The target was a bacterial KTSC domain-containing protein.

Target sequence: MNNYGVEMIPVRSSNVQEIGYDEENQELYVRFIKNNSLYRYNGVPIAEFYGLQNASSVGGYLNENIKKGPYAYQQLE

Starting nanobody (VHH), numbered sequentially along the chain: QVKLEESGGGSVQAGGSLRLSCAASGHTDDIPIMGWFRQVPGKEREGVARIITGGDLTWYADSVRDRFTISQDNAKNTVYLQMNSLKLEDTAIYYCTLLGLDILLPGRVYKVWGQGTQVTVSS

Modelled complex:
Amino acid sequence: MNNYGVEMIPVRSSNVQEIGYDEENQELYVRFIKNNSLYRYNGVPIAEFYGLQNASSVGGYLNENIKKGPYAYQQLE
Amino acid sequence: QVKLEESGGGSVQAGGSLRLSCAASGHTDDIPIMGWFRQVPGKEREGVARIITGGDLTWYADSVRDRFTISQDNAKNTVYLQMNSLKLEDTAIYYCTLLGLDILLPGRVYKVWGQGTQVTVSS
């Protein structure tokens, strides 16, 4: 559980530590390994979260589909 | 068995326009994301435009912003890419893509690629 009440799931990645999703608010949470930073992406369909969970490269999926996507974001931690 | 059928490619002079179409068939009722990638032979593919279904959110690569417009026709599950003010560097194979939700296996998604359509811009 992060500080925003969202369950975080560990992932296998050299860049991403864990991901979480708030289905009610359509918010994707990504914790990065480097600085233990936490980012929130807004307006994210749950299909993207499932895509991240099923990706062969979580970091690759994030870069190609989330960072290069229509989602506003902010660093929370 | 979701399939994508692309059309509208071809050759045009620089400054001209083309409209690509991509129709999805054999899909579930829920295709939350559709879009376009392009690839110049010998280079990595790059995202061009994406649309979240319902028409509310779109994304464009910086190189095409303000020249290309993605849109959809929900009645046909078809997306369009209107390409205006075409440049030589827009020459590529354009692929339609979608990300669909599997209605039989909750939590599973699938990604489909079209076969690609050539766009050639000449001076």

All structures and binding outcomes described here were computed predictions, and none was measured in an experiment.

## Mutant 1: R50Y

After R50Y, the binder was predicted to hold the target far more loosely than the starting design did. Arg50, in the binder's CDR2, had formed a salt bridge with the target's Glu48, hydrogen-bonded to the backbone of Asn65 and Lys68, and packed against Asn65. The mutant could not be placed on the target with confidence, so its contacts were unknown. Tyrosine lacks arginine's charge, flexibility and multiple hydrogen-bond donors, which probably made it a poor match for this polar patch. The starting design remained the current lead.

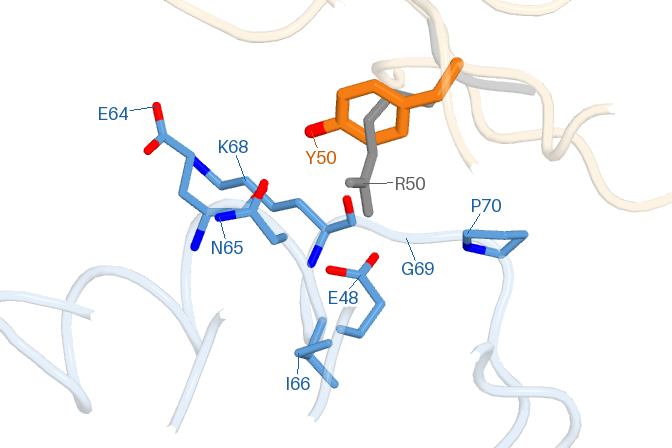
R50Y laid onto the earlier pose near the target's Glu48, Asn65 and Lys68, with the old side chain in gray, the new one in orange and target residues in blue. In every panel, a dashed line is a polar contact in that particular model; the text goes by what most predictions agree on, which may be fewer bonds.

## Mutant 2: I52V

The computed result for I52V was tighter binding than the current lead's. Ile52 in CDR2 had rested against the target's Pro45, Pro70 and Tyr71. Valine, one carbon smaller, kept Pro45 and Tyr71 but no longer packed on Pro70. A lost contact did not explain the gain, though a compact hydrophobic side chain may have fitted more easily among these rings. I52V was carried forward.

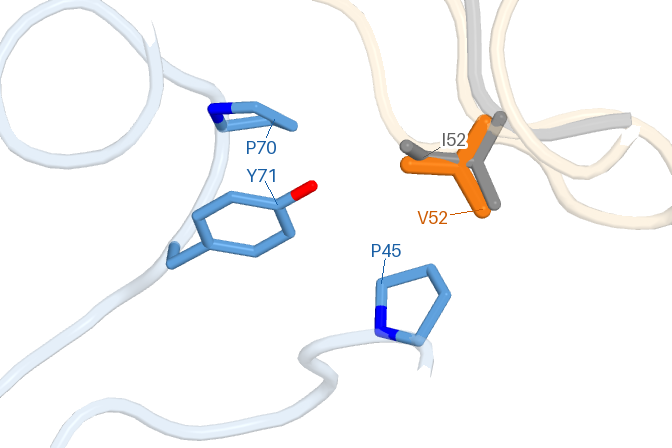
I52V beside the target's Pro45, Pro70 and Tyr71.

## Mutant 3: I33V and G107T

Together, I33V and G107T made the nanobody bind better in the prediction. In CDR1, Ile33 had packed against the target's Pro45 and Glu48, whereas valine only grazed these residues and Tyr71. In CDR3, Thr107 kept the backbone hydrogen bond that glycine had made to the target's Asn54 and added packing against it. The binder's neighboring Arg108 also settled against the target's Tyr50.

Threonine allows a backbone less freedom than glycine and might have steadied the loop, but neither replacement was tested alone. Both entered the current lead.

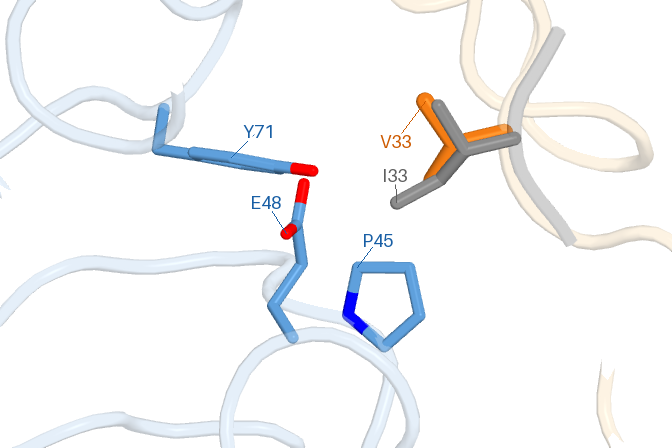
I33V with the target's Pro45, Glu48 and Tyr71.

## Mutant 4: L57F and L99F

The pairing of L57F and L99F greatly destabilized the modelled complex. The binder's Leu57, in CDR2, had lain against the target's Pro70, and Leu99, in CDR3, against the helical residues Ala47 and Glu48. No reliable binding geometry emerged for the mutant. Both sites stayed hydrophobic, so the size or flat shape of the rings was a plausible problem, though either could have been responsible. The current lead was kept.

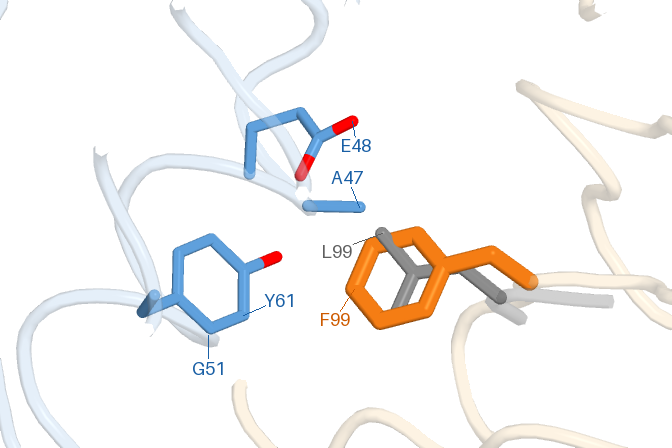
L99F near the target's Ala47, Glu48, Gly51 and Tyr61.

## Mutant 5: L99F and R108G

In terms of predicted binding, L99F with R108G was a large step backward from the current lead. The binder's Leu99 had packed on the target's Ala47 and Glu48, and Arg108 on its Tyr50. The model did not settle on a trustworthy complex. Glycine removed the side chain that had met Tyr50 and may have loosened CDR3. A second loss involving Phe99 hinted that the helix left little room for a ring, but that replacement was never isolated. Neither was retained.

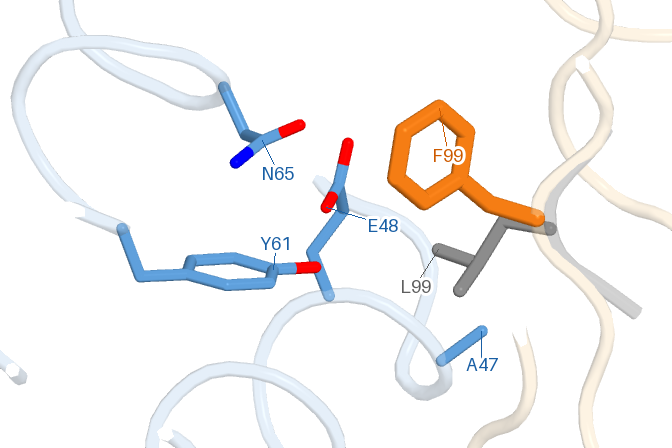
L99F laid onto the earlier pose, with the target's Ala47, Glu48, Tyr61 and Asn65.

## Mutant 6: V52M and L57F

Relative to the current lead, V52M with L57F sharply weakened the predicted association. The binder's Met52 reached the target's Pro70 in addition to Pro45 and Tyr71, which valine had already contacted. Phe57, however, only brushed Pro70, where leucine had packed. Over in CDR3, Thr107 lost its backbone hydrogen bond to the target's Asn54.

The larger CDR2 side chains may have shifted the way the whole binder sat. As with isoleucine earlier, reaching Pro70 from position 52 was no guarantee of a better result. The current lead stood.

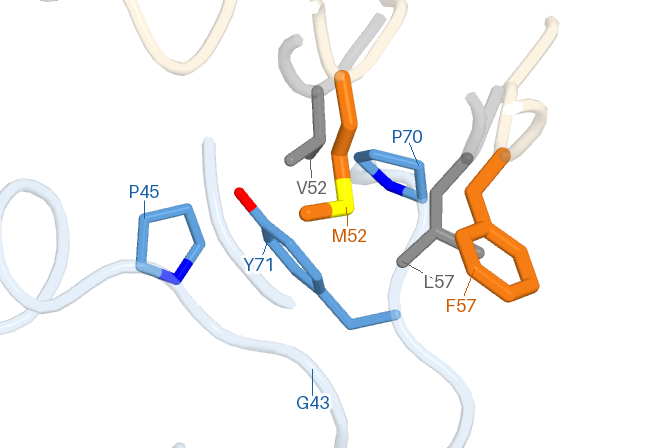
V52M and L57F with the target's Gly43, Pro45, Pro70 and Tyr71.

## Mutant 7: V33D and L57Y

With V33D and L57Y, the binder's predicted grip was much looser than the current lead's. Its Val33 had sat lightly against the target's Pro45, Glu48 and Tyr71, and Leu57 had packed on Pro70. The mutant's position on the target was too uncertain to interpret. Aspartate would have brought a negative charge close to Glu48, and tyrosine put another aromatic ring at position 57. Either could have contributed, and both were dropped.

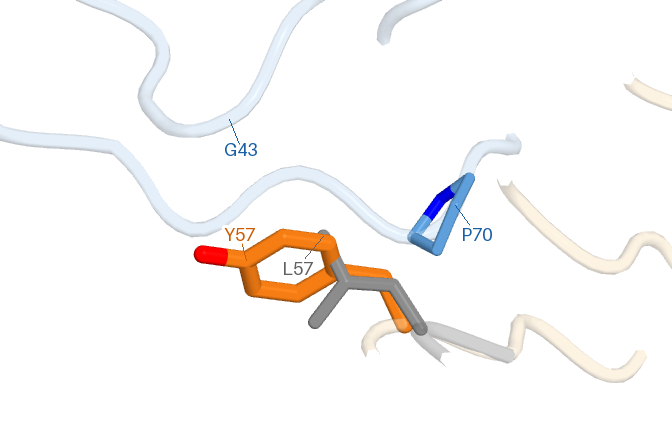
L57Y laid onto the earlier pose beside the target's Gly43 and Pro70.

## Mutant 8: G54E and L57R

The calculation for G54E with L57R gave much tighter binding. Gly54 in the binder's CDR2 had made no consistent contact, and glutamate only just reached the target's Gln26. Arg57 kept leucine's packing on the target's Pro70, added packing on Gly43 and hydrogen-bonded to the Gly43 backbone. The binder's Val33 now packed on Glu48, and Val52 on Pro70.

Arginine can lay its aliphatic stem against a proline while its tip donates a hydrogen bond to an exposed carbonyl. That made Arg57 the more obvious contributor, although its effect was not separated from that of Glu54. Both replacements were carried forward.

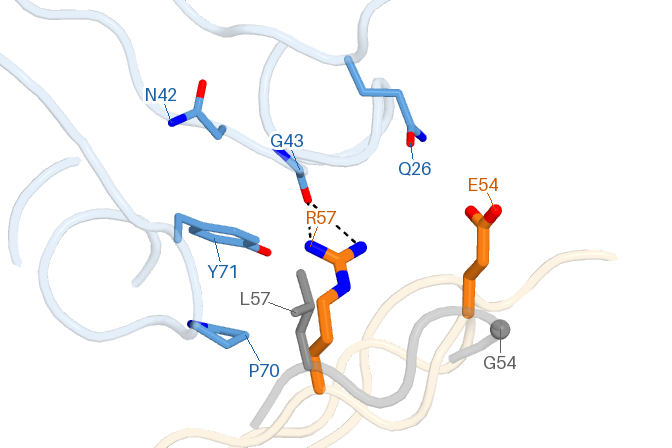
G54E and L57R with the target's Gln26, Asn42, Gly43, Pro70 and Tyr71.

## Mutant 9: W59N

W59N made the nanobody a far worse binder in the model. Trp59 in CDR2 had covered the target's Lys68, Gly69 and Pro70, whereas asparagine met only Pro70. Other binder residues lost packing too: Val33 on Glu48, Arg50 on Asn65 and Arg57 on Pro70. Thr107 gained contact with the target's Tyr50.

A broad indole ring suits a glycine-proline loop, where the backbone lies exposed. The spread of the losses suggested that it also held neighboring contacts in place. The current lead kept its tryptophan.

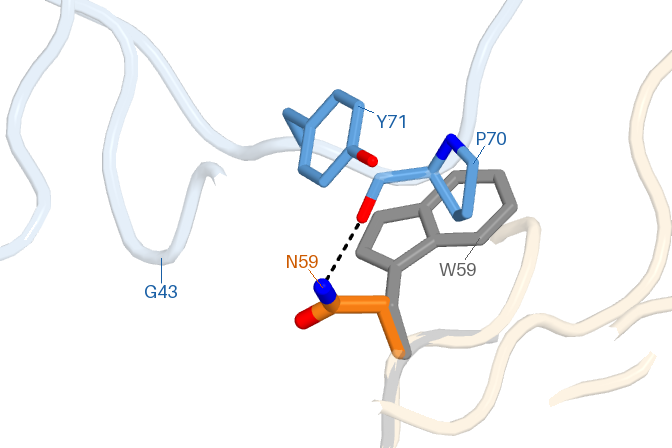
W59N, with the old binder laid onto the new pose, near the target's Gly43, Pro70 and Tyr71.

## Mutant 10: E54L and W59E

The predicted effect of E54L with W59E was a strongly destabilized complex. The binder's Glu54 had made only glancing contact with the target's Gln26, while Trp59 had spanned Lys68 to Pro70. No dependable pose was found. Glutamate might have seemed a good partner for the nearby lysines, but like asparagine it lacked tryptophan's flat surface. The previous mutant made that the likelier cause, leaving the effect of Leu54 unknown. Neither replacement was adopted.

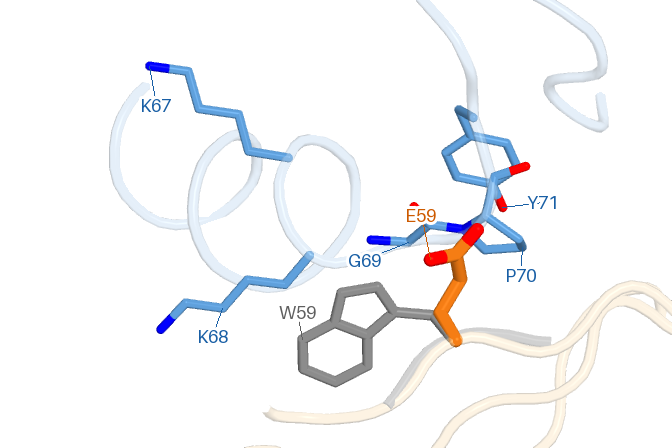
W59E laid onto the earlier pose along the target's Lys67, Lys68, Gly69, Pro70 and Tyr71.

## Mutant 11: T107R

For predicted binding, T107R was a step back from the current lead. Thr107 in CDR3 had packed on the target's Asn54 and hydrogen-bonded to it through the backbone. Arginine gave up both interactions and lay against the target's Tyr50 instead. Meanwhile the binder's Arg108 left Tyr50, and Leu101 left the target's Ile46. The long side chain appeared to have rearranged the loop, gaining a contact at its neighbors' expense. Threonine stayed.

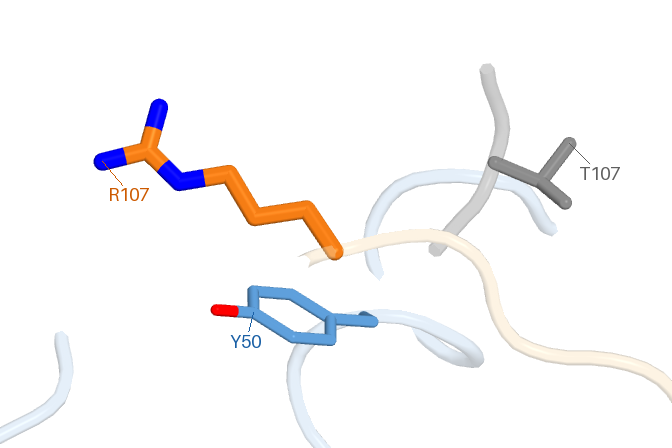
T107R next to the target's Tyr50, with the old binder laid onto the new pose.

## Mutant 12: R57P and L101F

Compared with the current lead, R57P with L101F greatly weakened the computed association. The binder's Arg57 had hydrogen-bonded to the target's Gly43 backbone and packed on Gly43 and Pro70. Leu101, in CDR3, had fitted against the target's Ile46, Ala47 and Tyr50. The mutant yielded no convincing arrangement of the two proteins. Proline could not supply arginine's hydrogen bond and might have distorted CDR2, while phenylalanine might have crowded the helix. Their effects could not be separated, and both were discarded.

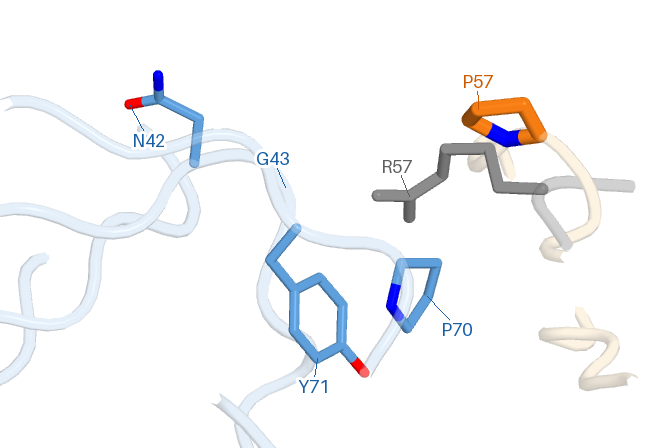
R57P with the target's Asn42, Gly43, Pro70 and Tyr71.

## Mutant 13: R50Y and T107I

After R50Y and T107I, the binder was expected to hold on far more loosely than the current lead. In that lead, Arg50 hydrogen-bonded to the target's Glu64 backbone and to Asn65, on which it also packed. Tyrosine kept the Glu64 bond but exchanged Asn65 for packing on Lys68 and Gly69. The binder's Ile107, like arginine before it, left the target's Asn54 for its Tyr50.

Elsewhere in the binder, Pro32 gained contact with Ala47 and Val109 with Gly51, but Val33 lost Glu48, Arg57 lost Pro70 and Leu101 lost Ile46. R50Y had already been unfavorable alone, and both replacements probably disturbed useful polar contacts. The current lead was unchanged.

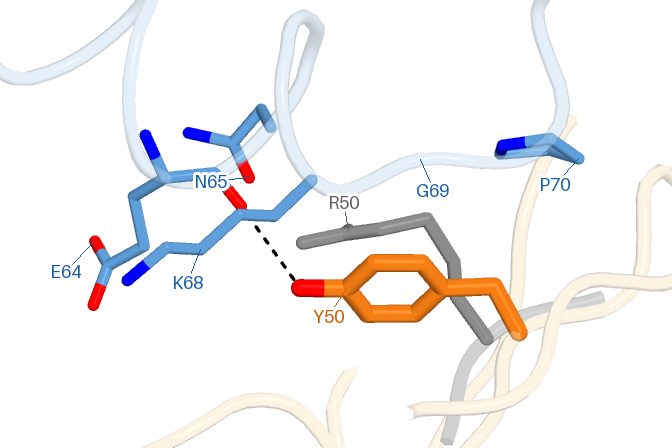
R50Y with the target's Glu64, Asn65, Lys68, Gly69 and Pro70.

## Mutant 14: P32W and V109M

Modelling of P32W with V109M indicated much weaker binding. Pro32 in the binder's CDR1 had rested on the target's Pro45, and Val109 in CDR3 on Ala47 and Tyr50. The prediction left the mutant's placement unresolved. Both replacements put longer side chains where compact ones had already reached the target, and losing proline may also have relaxed CDR1. Crowding at either site was plausible, and neither replacement was kept.

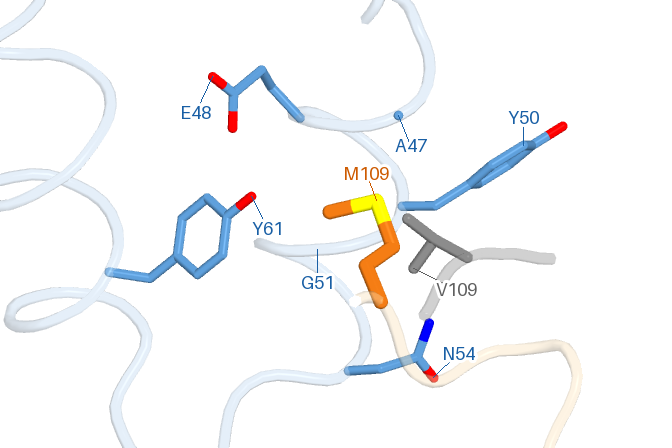
V109M near the target's Ala47, Glu48, Tyr50, Gly51, Asn54 and Tyr61.

## Mutant 15: V52Y and R108L

According to the prediction, V52Y and R108L made the nanobody bind far worse. Its Val52 had nestled among the target's Pro45, Pro70 and Tyr71, and Arg108 had packed on the target's Tyr50. No well-defined complex was obtained. Tyrosine was probably too bulky for a site where valine had outperformed isoleucine, while leucine lacked arginine's reach and its ability to stack on a ring. The cause could have been either, and the current lead was retained.

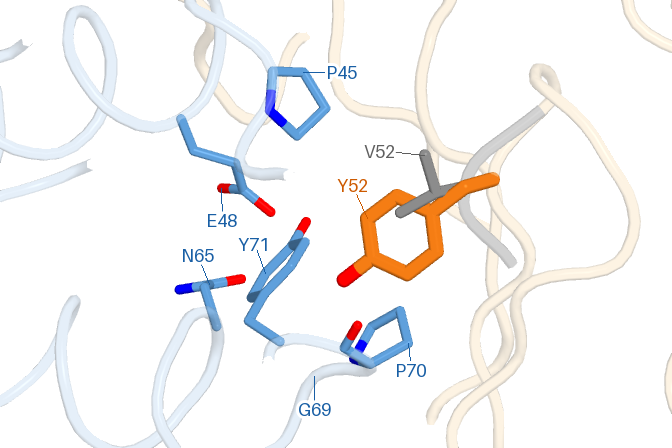
V52Y laid onto the earlier pose among the target's Pro45, Glu48, Asn65, Pro70 and Tyr71.

## Mutant 16: V33R

V33R markedly destabilized the predicted complex. Val33 in CDR1 had simply packed on the target's Glu48. Arginine formed a salt bridge with Glu48, and both hydrogen-bonded to and packed on Asn65. The binder also gained Pro32 packing on Ala47, an Arg50 salt bridge to Glu64 and a Glu54 hydrogen bond to Gln26.

However, the binder's Arg50 lost its hydrogen bond and packing with Asn65, and Leu99 lost Glu48. The contacts alone did not account for so large a drop. Arg33 may have displaced a better-placed Arg50 while crowding like charges together. The replacement was rejected.

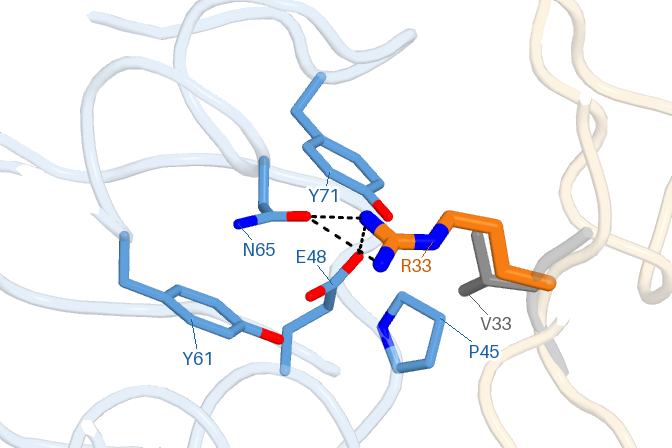
V33R with the target's Pro45, Glu48, Tyr61, Asn65 and Tyr71.

## Final design

The best design overall was mutant 8, which carried I33V, I52V, G54E, L57R and G107T. It was predicted to bind far better than the starting nanobody, with a confidently modelled interface.

Final sequence: QVKLEESGGGSVQAGGSLRLSCAASGHTDDIPVMGWFRQVPGKEREGVARIVTEGDRTWYADSVRDRFTISQDNAKNTVYLQMNSLKLEDTAIYYCTLLGLDILLPTRVYKVWGQGTQVTVSS

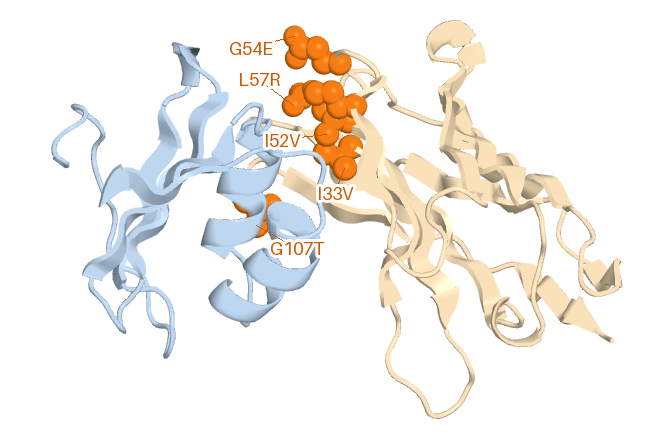
The whole final complex, with the target in pale blue, the binder in pale orange and side chains that differ from the start as orange spheres.

## What the predictions favored

Against the target's loops, the predictions favored a CDR2 with a broad aromatic at position 59, where tryptophan covered Lys68 to Pro70, and a small hydrophobic residue at 52, where valine met Pro45, Pro70 and Tyr71. They also favored long hydrogen-bond donors: Arg50 toward the target's Glu64 and Asn65, and Arg57 toward its Gly43. The binder's Lys111 added a hydrogen bond to Asn65 but was never varied, and the value of its Glu54 remained uncertain.

Around the target's Pro45 and the helix that follows, the preferred binder residues were compact and nonpolar: Pro32, Val33, Leu99, Leu101 and Val109. Thr107 held the target's Asn54, and Arg108 lay against its Tyr50.

The clearest things to avoid in the binder were tyrosine at 50, loss of the ring at 59, and arginine at 33 or 107. Bulkier residues at 32, 52, 99, 101 and 109, aromatics or proline at 57, aspartate at 33, isoleucine at 107 and loss of Arg108 were also disfavored, though only in paired replacements. New contacts, even salt bridges, did not improve predicted binding when they displaced the established ones.